# Editing a nanobody against a clover ribonuclease 3-like protein

The nanobody covered a mostly helical surface on a ribonuclease 3-like protein from red clover, Trifolium pratense. Aromatic and aliphatic side chains lay there among asparagines, with short loops along the edges. The structures and outcomes below all came from computational prediction, not from experiments.

Target sequence, possibly one domain of the protein: MRSTPTFTIFAIFLITILPHGHSSSPFSTALETLQKQLGYNFTSVSLLRRAMTHASFSQENNKAFSIVGATIIESTVSFNLISKYIDISAKELNHKLSLISNVDSSCAVDGINLGLHKVVRVSSKTNSSSTAVVCGAFRSIFAAIAIDTGNPCNAGNFFLNIHGGLDLGVYAAM

Starting nanobody: QVQLQESGGGLVQPGGSLRLSCAASGTTYGKGLSGWYRQAPGKERELVASITVLGRIKYAESVEGRFTISRDNVKNTLYLQMNSLKPEDTAMYYCRDLVTNSWGQGTQVTVSS

Modelled complex:
Amino acid sequence: MRSTPTFTIFAIFLITILPHGHSSSPFSTALETLQKQLGYNFTSVSLLRRAMTHASFSQENNKAFSIVGATIIESTVSFNLISKYIDISAKELNHKLSLISNVDSSCAVDGINLGLHKVVRVSSKTNSSSTAVVCGAFRSIFAAIAIDTGNPCNAGNFFLNIHGGLDLGVYAAM
Amino acid sequence: QVQLQESGGGLVQPGGSLRLSCAASGTTYGKGLSGWYRQAPGKERELVASITVLGRIKYAESVEGRFTISRDNVKNTLYLQMNSLKPEDTAMYYCRDLVTNSWGQGTQVTVSS
Repeated sequence: MRSTPTFTIFAIFLITILPHGHSSSPFSTALETLQKQLGYNFTSVSLLRRAMTHASFSQENNKAFSIVGATIIESTVSFNLISKYIDISAKELNHKLSLISNVDSSCAVDGINLGLHKVVRVSSKTNSSSTAVVCGAFRSIFAAIAIDTGNPCNAGNFFLNIHGGLDLGVYAAM
Repeated sequence: QVQLQESGGGLVQPGGSLRLSCAASGTTYGKGLSGWYRQAPGKERELVASITVLGRIKYAESVEGRFTISRDNVKNTLYLQMNSLKPEDTAMYYCRDLVTNSWGQGTQVTVSS
């Protein structure tokens, strides 16, 4: 049986702090701003909080979320490409996926454009602007949206609306 | 469920202007209104102009400099200002909400003398 006394202590710690008349922290304010930028209001804001928490900051962090988010992005892009170009070669499909998945030239660029380097929390010894940190946070958003909505396809559509400029399929539910 | 309704199409002379509107109602995720598409008779539907959630805009080469896309998130409305219209712009114009993957019914634009 896995025991998390630190998690239990965190929960108790949060309960004992709440009587202070909670005020917005800079991090909570940044999460509210990010939701407005995304055009999505989380039902469970704790999911976005986790997505914006690097492994250097807390055991409850975005590491697994970033893996799920990467698969959502690739599934969304590949499905939309093949829906538009049914005869696309595997070589061309893999090439386009490698471009969209590139940490430095695509993923982190999108993350910086959302200002995630100013939102993600890291330890004092971790650079929140590094491409790995920013890309991890960016990917994690789509895992968070997928969980919050129960729908990975909706999360993928949020990625398409952020990244933009893709000549994708127009298969729309007609 | 989201419903999209285009309006503002019509018959116009070459060189004229039209302003298309797309109103979204029902369940939306906010800034999902993302683009205008068109389909001429016998042709595939093509992207005319797109706008991302962060406001980055892209135009088809054939309309760049003549068309302007904008979005009003308060009214939940997407616009396409079309200036210097040409006969080649004749098509049915559709708006799209990319987040819900929804389309409007279309509005006809006809450019002829």

Numbering runs sequentially along each chain rather than following an antibody scheme. Every edit was made in the nanobody and judged against the working design, the best sequence up to that step.

## 1. V99I

For the V99I variant, the predicted strength of binding held steady. V99, in CDR3, lay against the target's F158 and N161, and its backbone hydrogen-bonded to N157. Isoleucine kept all this and also leaned on N157, but the extra carbon apparently bought little. Valine stayed.

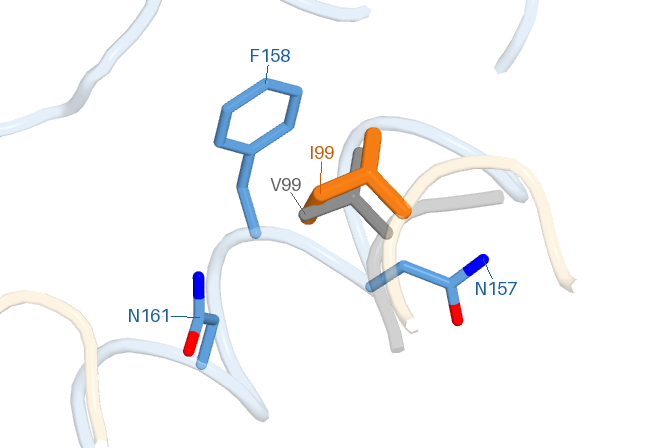
V99I beside target N157, F158 and N161, with the old side chain gray, the new one orange and the target's residues blue. Each close-up shows one of several predicted models, with close polar atoms joined by dashes; the text follows the consensus of the predictions, so the two can differ.

## 2. L98G

The L98G variant was predicted to be a far worse binder than the working design. L98, also in CDR3, had rested on the target's L160 and N161, and with glycine the complex could not be modelled reliably. Glycine both removes a hydrophobic side chain and loosens the backbone, and either could have been responsible.

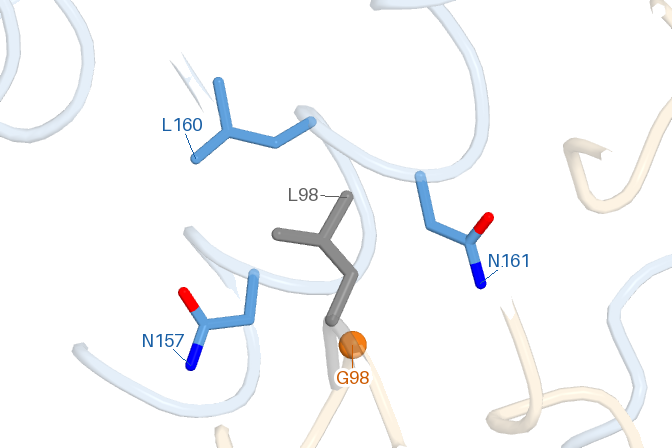
L98G with target N157, L160 and N161.

## 3. V99M

Making V99M would probably have left binding untouched. Methionine still met the target's F158 and N161, but the backbone hydrogen bond to N157 disappeared. Elsewhere, nanobody K31 and Y37 gained hydrogen bonds to the target backbone at Q37 and L168, respectively, and nanobody L47 reached target D167. Gains and loss may have cancelled, and the edit was not kept.

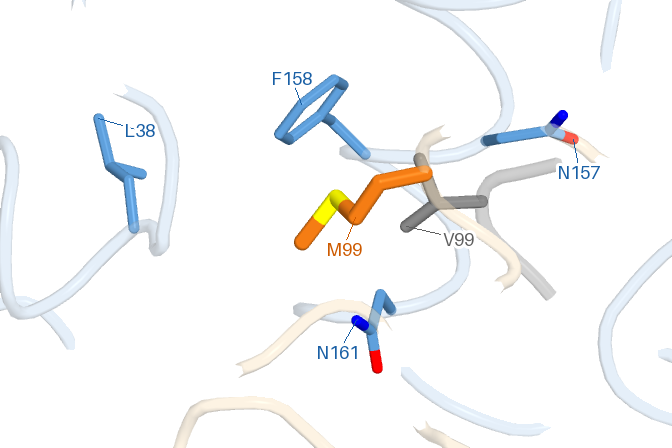
V99M with target L38, N157, F158 and N161.

## 4. Y29F

With Y29F, the predicted strength of binding fell sharply. Y29, in CDR1, set its ring against the target's Y40 and F158 and hydrogen-bonded to N154. Phenylalanine preserved the aromatic contacts but lost that bond. Since the residues differ only by a hydroxyl, the polar tip seemed to matter considerably at this edge of the hydrophobic patch.

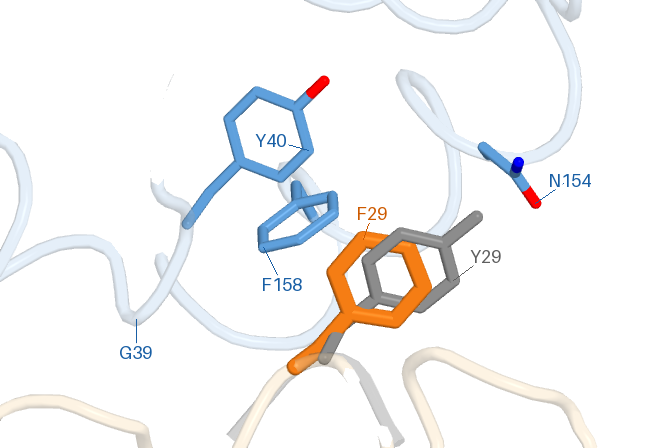
Y29F with target G39, Y40, N154 and F158.

## 5. G30V

The G30V variant was modelled as about as good a binder as the working design. G30, in CDR1, had only grazed the target's G39; valine found no lasting contact, and the nanobody shifted. Its Y29 left target F158 and picked up Q35, K36 and G39. Its K31 lost the bond to the backbone of target K36, and its L98 came off target L160. This looked like an even trade, and glycine stayed.

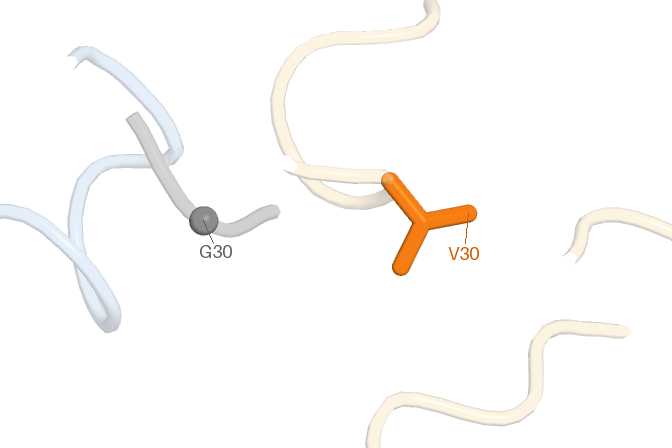
G30V, with the old nanobody laid onto the new pose and no target residue close enough to draw.

## 6. G30S

G30S was expected to improve binding. Where glycine had merely brushed the target's G39, serine hydrogen-bonded to that residue's backbone through both its own backbone and its side chain. A small hydroxyl suits exposed peptide groups in a loop, and valine could offer no equivalent. The G30S variant became the working design.

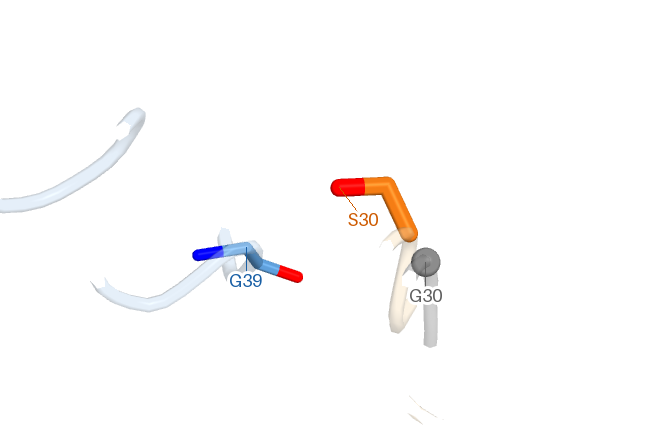
G30S beside target G39.

## 7. R56Y

For the R56Y variant, predicted binding stayed about level. In the starting model, R56 of CDR2 had formed a salt bridge with target D110 and a hydrogen bond to the backbone of H163, but in the working design it only skimmed N113, I162 and H163. Tyrosine settled against N113, apparently an adequate substitute but no advance. Arginine was retained.

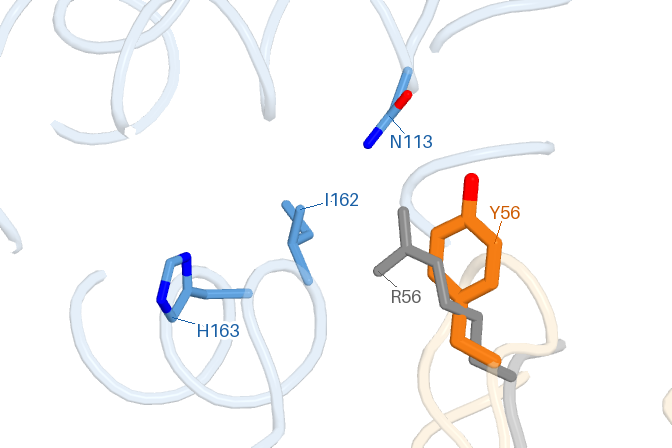
R56Y with target N113, I162 and H163.

## 8. L98A

The L98A variant was predicted to bind less well than the working design. Leucine's contact with the target's L160 and N161 gave way to a faint touch on N157 and N161, although nanobody V99 gained contact with target N154. A methyl group was probably too short to cover L160, in keeping with the glycine result.

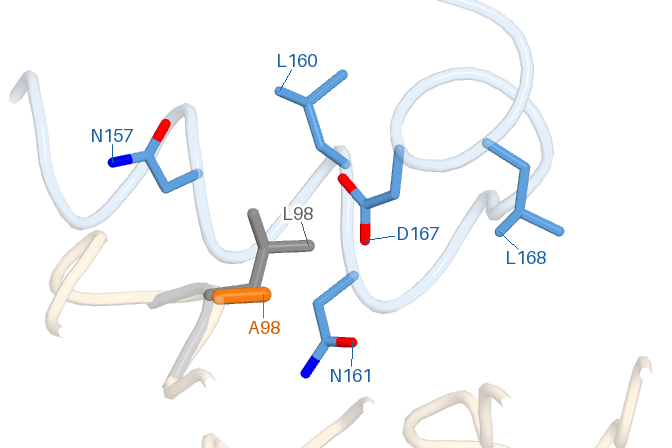
L98A with target N157, L160, N161, D167 and L168.

## 9. K31T

Had K31T been adopted, binding would probably have been badly compromised. K31, in CDR1, lay along the target's G39 and hydrogen-bonded to the backbone of Q37. Threonine kept only the bond from its own backbone to target N161. The losses spread: nanobody S30 lost its backbone bond to target G39, V53 its contact with target L38, and V99 its bond to target N157. Lysine's reach may have helped seat the whole interface.

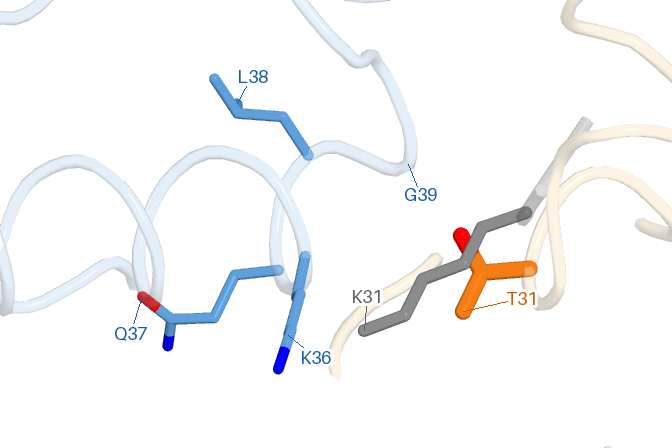
K31T with target K36, Q37, L38 and G39.

## 10. L54A

With L54A, the computed strength of binding dropped steeply. L54, in CDR2, had nestled against the target's N113 and L114. Alanine held no consistent contact, and the nanobody moved on the surface. The leucine probably served as a hydrophobic anchor for this side of the site.

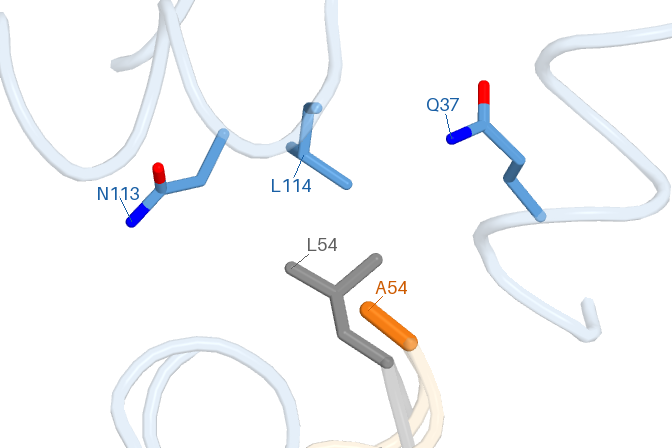
L54A with target Q37, N113 and L114.

## 11. N101Y

The N101Y variant came out as a much poorer predicted binder than the working design. N101, in CDR3, had only just reached the target's N157, yet with tyrosine no dependable arrangement of the complex emerged. That slight contact did not explain the loss, though a large ring may have crowded the interface or disturbed the loop.

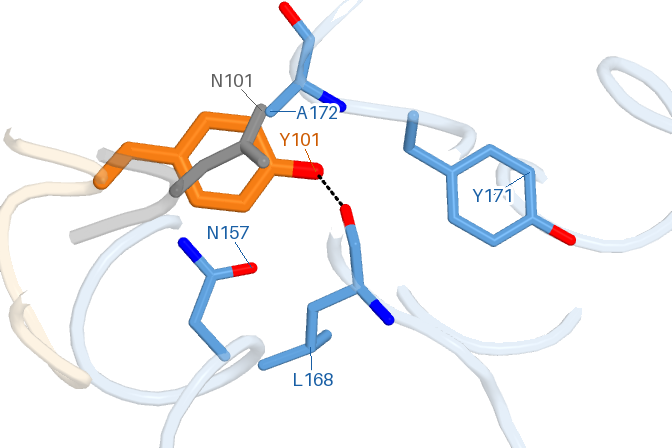
N101Y with target N157, L168, Y171 and A172.

## 12. R56L

R56L would probably have weakened binding severely. Arginine's light contacts with the target's N113, I162 and H163 vanished, and leucine made no stable ones in their place. The lost contacts alone seemed too slight to account for this. Since tyrosine had been tolerated, the position may favor a long side chain with a polar end.

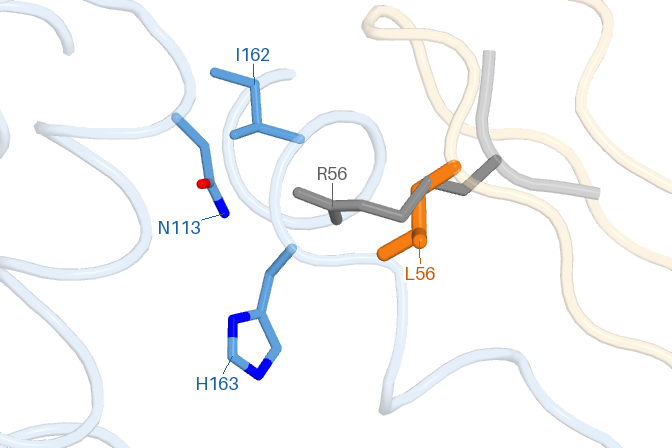
R56L with target N113, I162 and H163.

## 13. V99M

For V99M, now tried with S30 present, the predicted strength of binding declined. Valine had contacted the target's F158 and made a backbone hydrogen bond to N157. Methionine spread over N157, F158 and N161 but again lost the bond, this time without the gains elsewhere seen in step 3. That may be why a previously neutral edit now carried a cost.

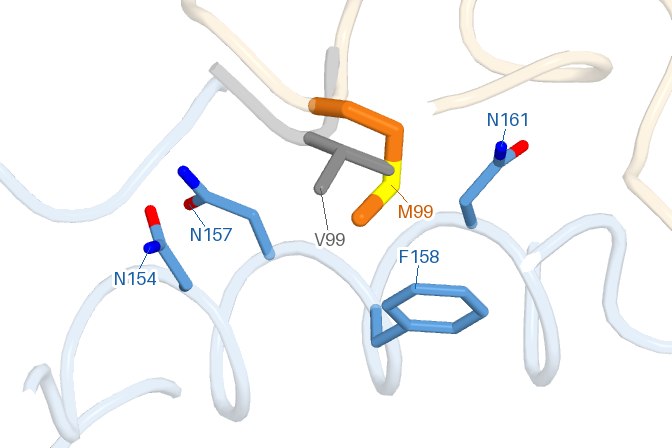
V99M with target N154, N157, F158 and N161.

## 14. L98I

The L98I variant was predicted to be a better binder than the working design. Isoleucine covered the target's L160 and N161 just as leucine had, while nanobody V53, in CDR2, gained a further backbone hydrogen bond to N161. Branching closer to the backbone may have adjusted the fit around that asparagine while preserving hydrophobic bulk. L98I joined G30S in the working design.

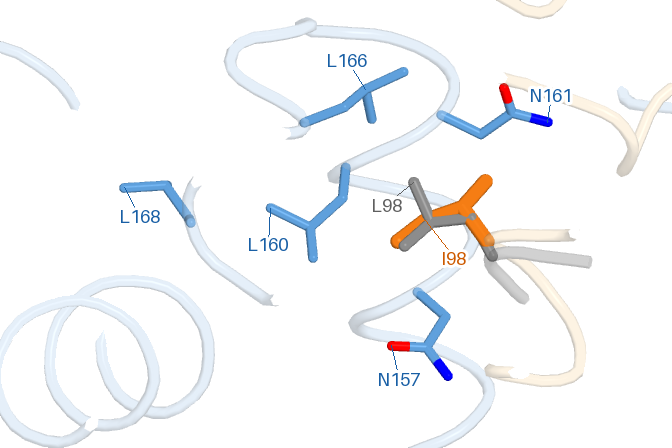
L98I with target N157, L160, N161, L166 and L168.

## 15. L54W

With L54W, binding would probably have suffered greatly. Leucine's fit against the target's N113 and L114 was replaced by a complex that could not be placed with any certainty. Taken with alanine, this suggested a size requirement: a methyl group fell short, while an indole was probably too bulky.

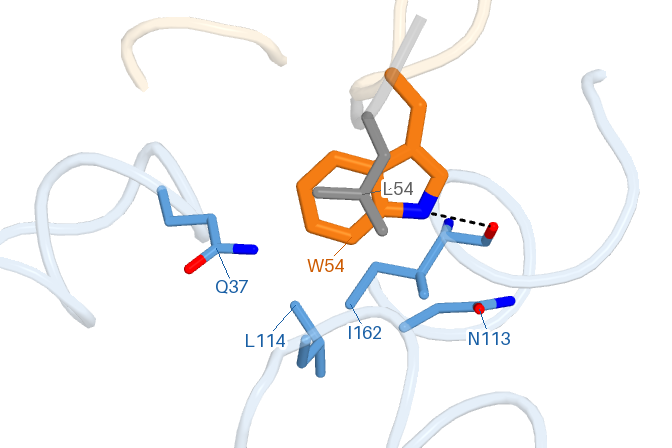
L54W with target Q37, N113, L114 and I162.

## 16. K31E

For the K31E variant, predicted binding weakened greatly. In this working design, lysine hydrogen-bonded to the backbone of target K36. Glutamate lost that bond and kept only its own backbone bond to target N161. Nanobody V53 again left target L38, and a new contact between nanobody T52 and target N161 did not compensate. A carboxylate cannot donate to backbone carbonyls, so, together with threonine, this pointed to a need for both length and a donor.

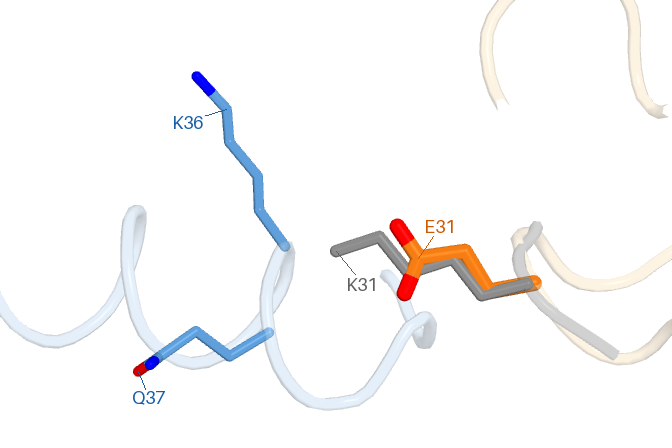
K31E with target K36 and Q37.

## 17. N101F

The N101F variant was expected to bind less well than the working design. Asparagine had lightly touched the target's N157, G169 and A172, whereas phenylalanine pressed against N157 alone. The closer contact did not explain the decline, but as with tyrosine, a ring seemed ill suited here. Asparagine stayed.

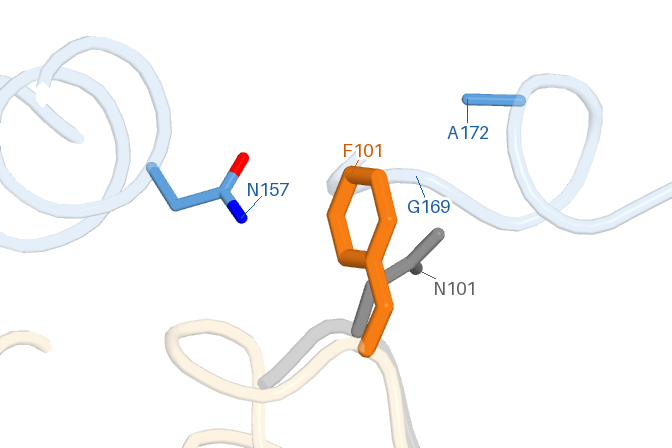
N101F with target N157, G169 and A172.

## The final design

The best design carried G30S and L98I. It was predicted to bind far better than the starting nanobody, and its interface was modelled with confidence.

Final nanobody: QVQLQESGGGLVQPGGSLRLSCAASGTTYSKGLSGWYRQAPGKERELVASITVLGRIKYAESVEGRFTISRDNVKNTLYLQMNSLKPEDTAMYYCRDIVTNSWGQGTQVTVSS

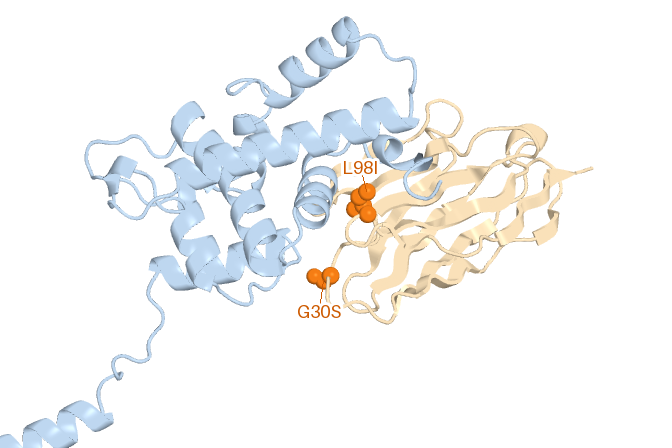
The whole final complex, with the target pale blue, the nanobody pale orange and the side chains that differ from the start as orange spheres.

## What this target wants from a binder

The predictions favored an interface centered on target N161, which was hydrogen-bonded by the backbones of nanobody K31 and V53 and flanked by I98 and V99. Medium-sized aliphatic side chains suited the surrounding surface: isoleucine at nanobody position 98 against target L160, leucine at 54 against target N113 and L114, and valine or isoleucine at 99 against target F158. Nanobody framework residues Y37, R45 and W103 also lay against target V170, though they were never varied.

In CDR1, the predictions favored hydrogen-bond donors: tyrosine at 29, serine at 30 and lysine at 31, the last reaching the target backbone around K36 and Q37. The bonds from nanobody Y29 to target N154 and from S30 to target G39 were not evident in the final model, so those explanations remain tentative. Nanobody position 56 accepted arginine or tyrosine.

The predictions argued against shrinking the nanobody's side chain at 54 or 98, and against tryptophan at 54, phenylalanine at 29, threonine or glutamate at 31, leucine at 56 and aromatic rings at 101. Methionine at 99 was neutral at best.